# Swapping side chains on a nanobody against a bacterial glutaredoxin

The starting design was a 117-residue nanobody that had no reliably predicted way of sitting on its target, a bacterial glutaredoxin. Every structure and binding outcome here came from computation rather than experiment.

Target sequence: MTTITIYTTSYCPYCVRAKQLLDNKQVAYQEIDVSDRSLRSKMTELTGGTTVPQIVINGQATGGCDELYALERAGELDKLLS

Starting nanobody: QWQLVESGGGLVQAGGSLRLSCTASGFTLEDKDNGWYRQTAGNEREWVAFIFPDGDTFYADSVKGRFTISRDNAKNTVYLQMNSLKPEDTAVYYCAASEDDSWNASWGQGTPVTVSS

Structure prediction before any mutation:
Amino acid sequence: MTTITIYTTSYCPYCVRAKQLLDNKQVAYQEIDVSDRSLRSKMTELTGGTTVPQIVINGQATGGCDELYALERAGELDKLLS
Amino acid sequence: QWQLVESGGGLVQAGGSLRLSCTASGFTLEDKDNGWYRQTAGNEREWVAFIFPDGDTFYADSVKGRFTISRDNAKNTVYLQMNSLKPEDTAVYYCAASEDDSWNASWGQGTPVTVSS
């Protein structure tokens, strides 16, 4: 079973862009709203990223929206999601 | 310092059209993420459409095929063309702009749209 977590805020266009790609893949994901600063610090600790979105697949931080789309363009995203 | 001013809202019959405009001052829209959001009473704001600096556009499923977002960089203005309006499109429409990885967005004051049956 593939575990997907996406860290987001309420007013994040790239978060919506990233979620649209995941929705198109018909995969389930957990969304964590990091508008609270303490949650942002946890996100950075877990992912190494200071911006949203951050996407974690099977415990592996994969980066943000641009990185997710780059995986898709390279044909690698389906392998990670399986 | 960043200011966004929406206009073009109003009362319209179902099936009608409106064009919303959002003009920025204090910054250039071309290199920002621009979007339209809407809010009905008692609900959270929901996204409607955005246009990215590279020109890509995204639409909520509820408005695809009916709404078109566009940007006129010479006028520093983003538009939302709303066609085939339905009563469920009734809301206050907000323009927003942000840098692509910013925790902040600048918001307009909103322009109300009422679609009557």

Each mutant was compared with its parent, the best design up to that point. Numbering runs sequentially along each chain, not by an antibody scheme.

## W to F at position 103

Carrying W to F at position 103, in CDR3, the binder was predicted to bind like its parent. Neither had a dependable pose, so contacts could not explain the tie, and the parent stayed.

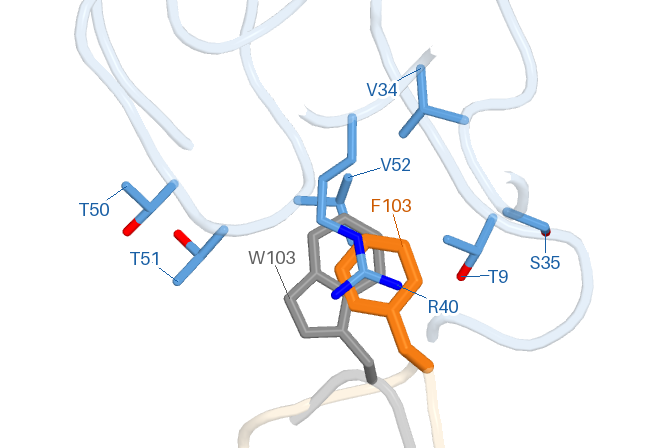
W to F at position 103, with the old side chain gray, the new one orange, and target residues including T9, R40 and V52 blue. Each close-up shows one of several predicted models, with close polar atoms joined by dashes; a bond that most other predictions lack is treated as absent in the text.

## A to P at position 105

Swapping A to P at position 105, also in CDR3, left predicted binding unchanged. Proline restricts the backbone, but the binder's placement remained uncertain, and the swap was set aside.

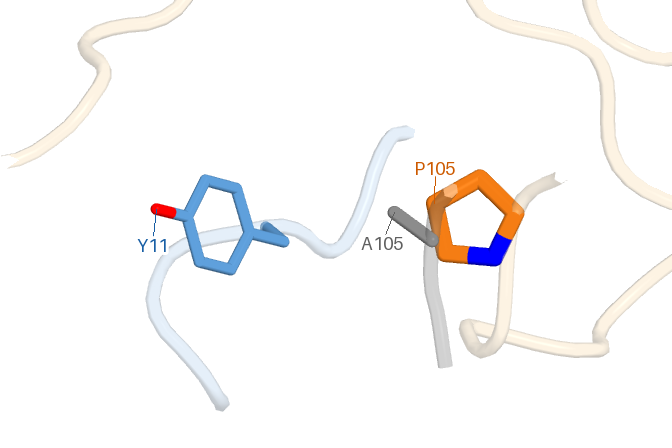
A to P at position 105, with target Y11.

## F to L at position 58, D to K at 100

Once F to L at position 58 and D to K at position 100 were made, the modelled interaction was strengthened. A credible pose emerged, with L58 in CDR2 resting against the target's helical V16 and R17. K100 in CDR3 lay against target Y14 and formed a salt bridge with target D66.

Replacing a negative charge with a positive one near D66 plausibly helped, though neither swap was tested alone. This mutant became the parent.

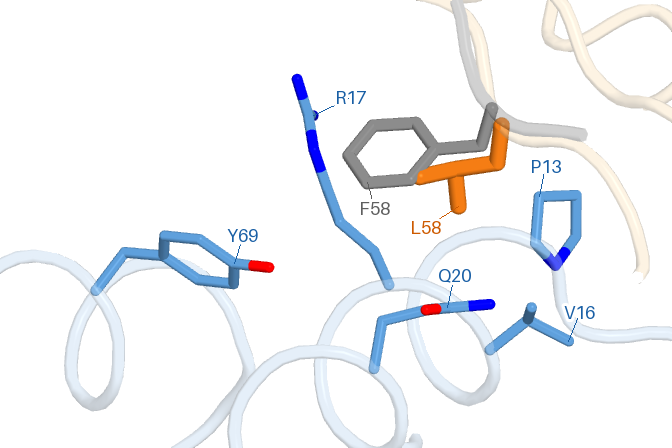
F to L at position 58, with target residues including V16, R17 and Q20.

## G to V at position 35, A to I at 97 and 105

Carrying G to V at position 35 and A to I at positions 97 and 105, the binder was predicted to bind worse. In the parent, G35 in CDR1 and A97 in CDR3 grazed the target's loop residue Y11, while A105 sat against it. The mutant had no settled pose, perhaps because the larger, branched side chains crowded that tyrosine. It was dropped.

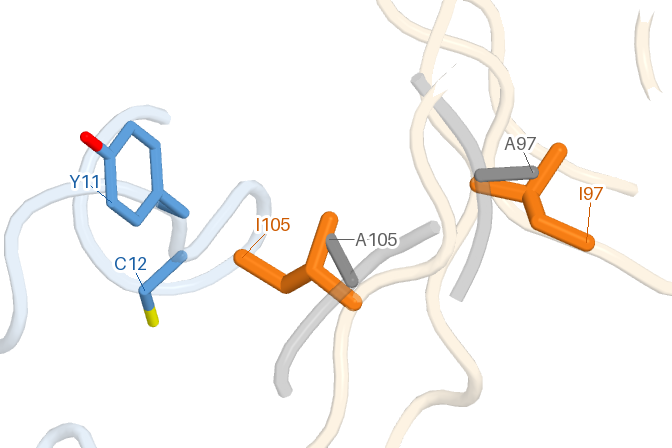
A to I at positions 105 and 97, with target Y11 and C12.

## W to F at position 103, revisited

On this parent, W to F at position 103 left computed binding about the same. The tryptophan had touched target T9, V34, R40, M43, T51 and V52. Phenylalanine gave up V34 and M43 but added T50, so the smaller ring apparently sufficed. The parent stayed.

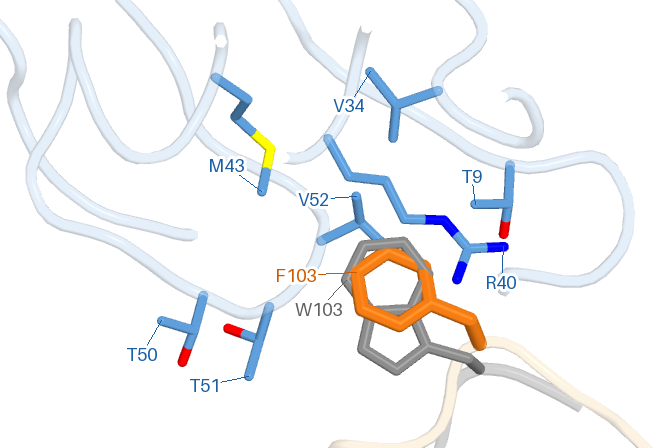
W to F at position 103, with target residues including V34, R40, M43 and V52.

## D to A at position 33

Once D to A at position 33 was made in CDR1, the predicted interaction grew stronger. Alanine kept the contacts with target P13 and Y14 but lost aspartate's hydrogen bond to Y14. Elsewhere, the binder's framework Y37 gained a hydrogen bond to the backbone of target Y11.

Tucking a charge against those rings may have cost more in lost hydration than its hydrogen bond repaid. The swap was carried forward.

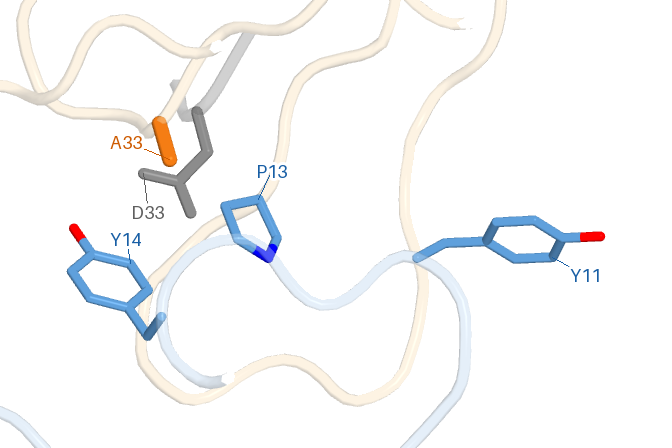
D to A at position 33, with target Y11, P13 and Y14.

## D to Y at positions 54 and 101, L to F at 58

With D to Y at positions 54 and 101 and L to F at position 58, the binder was expected to bind far worse. D54 in CDR2 had formed a salt bridge with target R17, whereas tyrosine found no lasting partner. F58 lost leucine's contact with target V16, and position 101 still touched target T51.

Other binder contacts with target Y11, Y14 and R17 also vanished. The broken charge pair was a plausible cause, though not isolated, and the parent stayed.

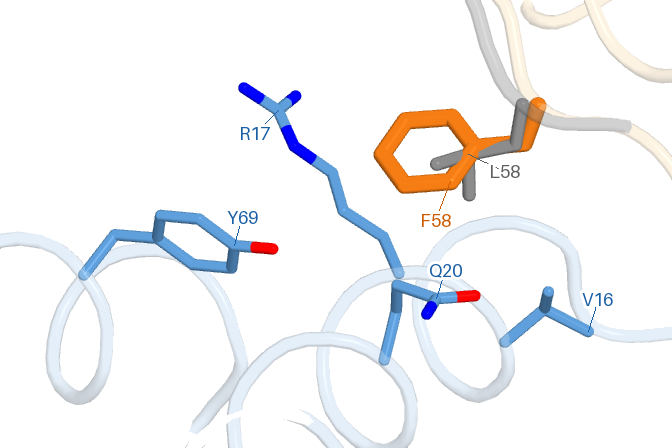
L to F at position 58, with target V16, R17, Q20 and Y69.

## D to F at position 56, W to F at 103, A to P at 105

Together, D to F at position 56, W to F at position 103 and A to P at position 105 strengthened predicted binding. F56 in CDR2 gave up a salt bridge with target R17 but still lay against it, as aromatic rings often do with arginine. F103 stayed on target R40, T51 and V52, and its backbone hydrogen-bonded to target T9, while tryptophan's bond to the target T50 backbone disappeared. P105 met target Y11, which alanine had not consistently reached in this parent.

The swaps at 103 and 105 had each been neutral on earlier parents, so the gain could have come from F56 or from the combination. All three were kept.

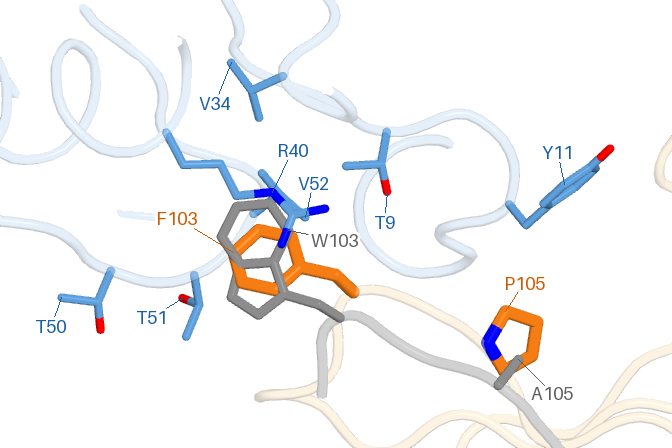
W to F at position 103 and A to P at position 105, with target residues including T9, Y11, R40 and V52.

## F to R at position 50, F to V at 52

Once F to R at position 50 and F to V at position 52 were made, the modelled interaction was severely undermined. These CDR2 rings had covered the target helix, F50 at P13 and V16, and F52 at P13, Y14 and R17. Adding a charge and shrinking that nonpolar cover probably suited the patch poorly. No trustworthy pose remained, and the mutant was discarded.

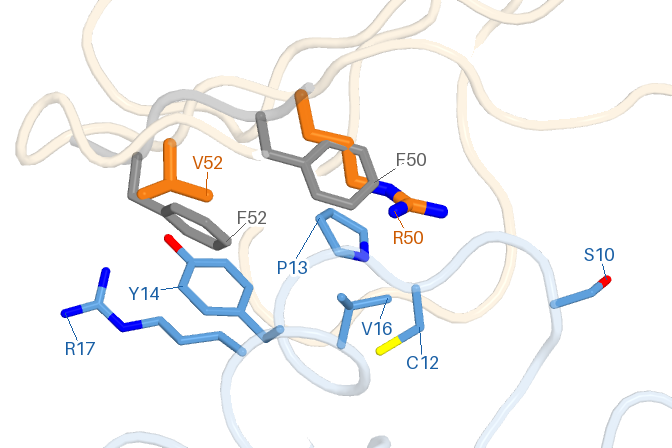
F to R at position 50 and F to V at position 52, with target residues including P13, Y14, V16 and R17.

## F to M at positions 50 and 52, D to E at 54

Carrying F to M at positions 50 and 52 and D to E at position 54, the binder was predicted to bind much worse. M50 kept its predecessor's partners, E54 preserved the salt bridge to target R17, and binder D101 gained contact with target T51. M52 lost target P13.

Such small changes hardly explained the drop, though flexible methionines may have fitted less snugly than flat rings. The parent stayed.

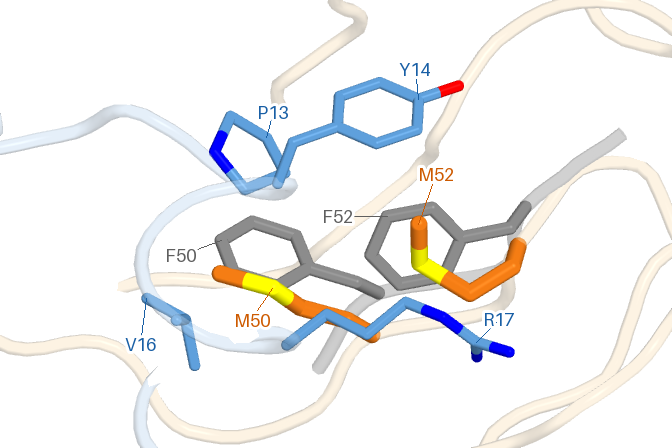
F to M at positions 52 and 50, with target P13, Y14, V16 and R17.

## F to V at position 52

By itself, F to V at position 52 greatly weakened computed binding. Valine reached target Y14 but not P13 or R17. Although binder D101 picked up target T51, Y37 lost its hydrogen bond to target Y11, R45 slipped off that tyrosine, and L58 left target Q20. The ring at 52 therefore seemed to brace the wider interface, and it was retained.

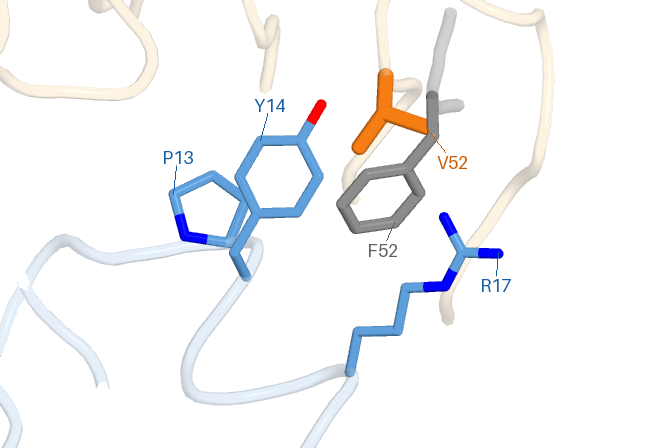
F to V at position 52, with target P13, Y14 and R17.

## F to I at position 50, F to H at 52, S to L at 98

After F to I at position 50, F to H at position 52 and S to L at position 98, the predicted interaction was far weaker. Yet all three positions kept their partners. H52 even added a hydrogen bond to the target P13 backbone, L98 in CDR3 reached target C12, and D101 touched target T51.

The contacts did not explain the loss, although burying a more polar ring at 52 may have been costly. The mutant was dropped.

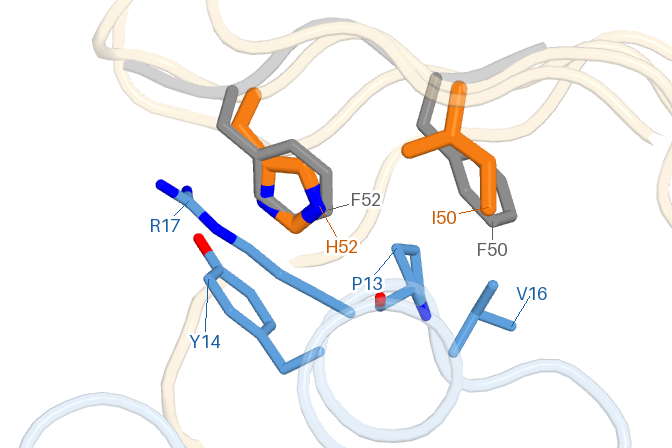
F to H at position 52 and F to I at position 50, with target P13, Y14, V16 and R17.

## L to E at position 58, K to F at 100

Carrying L to E at position 58 and K to F at position 100, the binder was expected to bind worse. E58 lost target R17 and put a charge beside the target's nonpolar V16. F100 held neither target Y14 nor D66. Binder S98 also lost target P13, while F103 gained target V34. Either swap could have been responsible, and neither was kept.

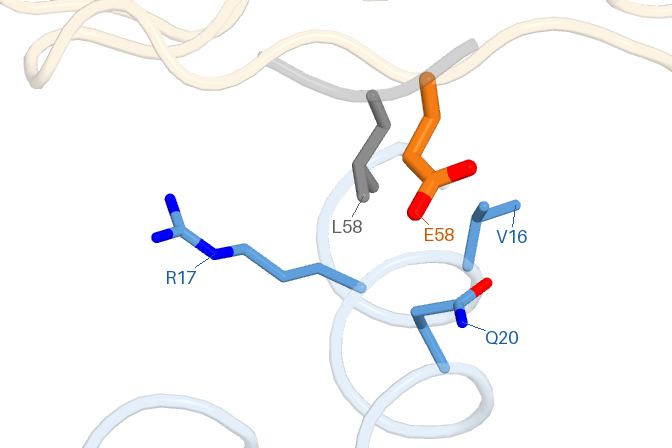
L to E at position 58, with target V16, R17 and Q20.

## K to Y at position 100

Swapping K to Y at position 100 left modelled binding essentially unchanged. Tyrosine still touched target Y14 and D66, replacing the salt bridge with a hydrogen bond to the D66 backbone. A positive charge thus appeared dispensable when another polar link took its place. The parent kept its lysine.

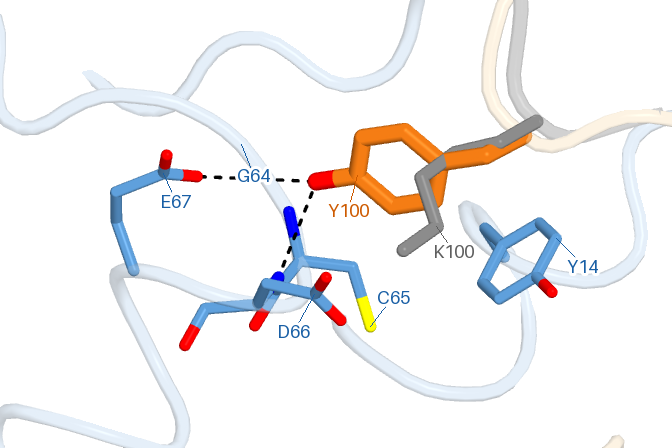
K to Y at position 100, with target residues including Y14 and D66.

## A to R at position 33, F to M at 52, F to E at 56

Once A to R at position 33, F to M at position 52 and F to E at position 56 were made, the computed interaction was sharply undermined. The parent's residues had covered target P13, Y14 and R17, but the mutant could not be placed with confidence. Crowding by arginine and the loss of the rings were both plausible causes. The parent stayed.

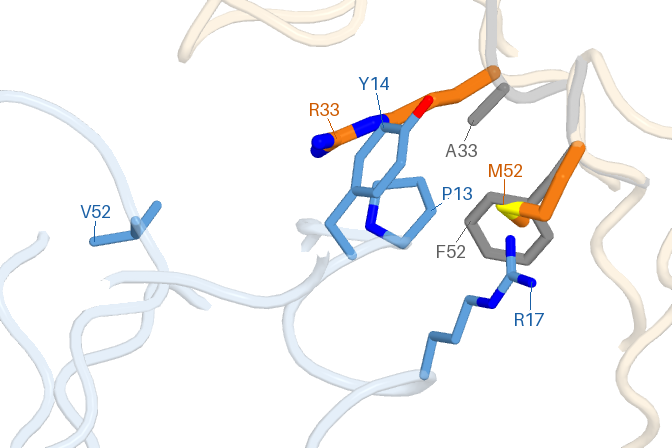
F to M at position 52 and A to R at position 33, laid onto the parent's pose, with target P13, Y14, R17 and V52.

## L to H at position 58, F to H at 103, P to R at 105

Combining L to H at position 58, F to H at position 103 and P to R at position 105 greatly weakened predicted binding. H58 lost target V16, and H103 lost target T9 and V52. New hydrogen bonds joined H103 to target R40 and the T50 backbone, and R105 to the target Y11 backbone, but apparently could not replace the nonpolar packing. The swaps were discarded.

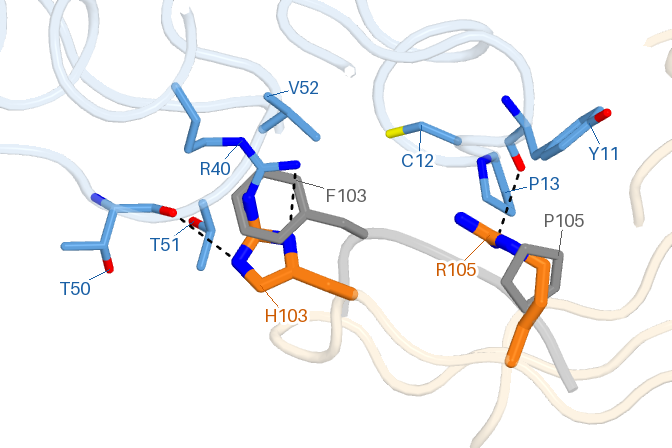
F to H at position 103 and P to R at position 105, with target residues including Y11, R40, T50 and V52.

## The best design and what this target wants

The best design carried A33, F56, L58, K100, F103 and P105. It was predicted to bind far better than the start, with moderate confidence in its interface.

Final nanobody: QWQLVESGGGLVQAGGSLRLSCTASGFTLEDKANGWYRQTAGNEREWVAFIFPDGFTLYADSVKGRFTISRDNAKNTVYLQMNSLKPEDTAVYYCAASEKDSFNPSWGQGTPVTVSS

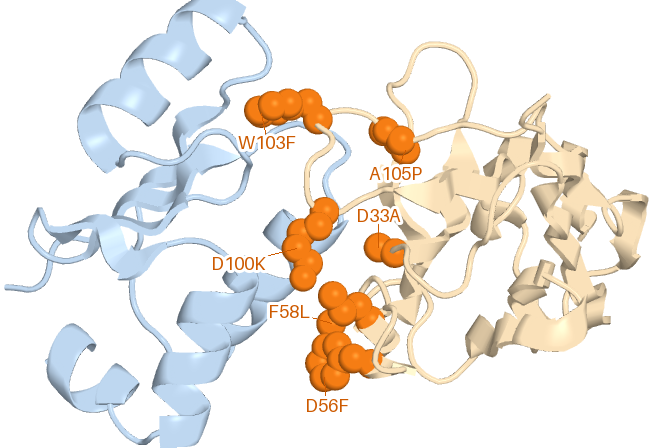
The final complex, with the target pale blue, the binder pale orange, and side chains that differ from the start as orange spheres.

The predictions favored nonpolar cover over the target's helical P13, Y14, V16 and R17. On the binder, the clearest evidence supported phenylalanine at 52 and a small, uncharged alanine at 33. F50, F56, L58 and the D54 salt bridge to target R17 completed that patch, though they were tested only in combinations.

Around it, the favored binder surrounded target Y11 with P105 and the framework's Y37, R45 and W107. Position 103 accepted phenylalanine or tryptophan against the target's T51 and V52 loop, and position 100 accepted lysine or tyrosine, each making a polar link to target D66.

The predictions argued against shrinking binder F52 to valine, and against combinations that added bulk at 35, 97 and 105 or put polar side chains at 50, 52, 58 and 103, even when new hydrogen bonds formed.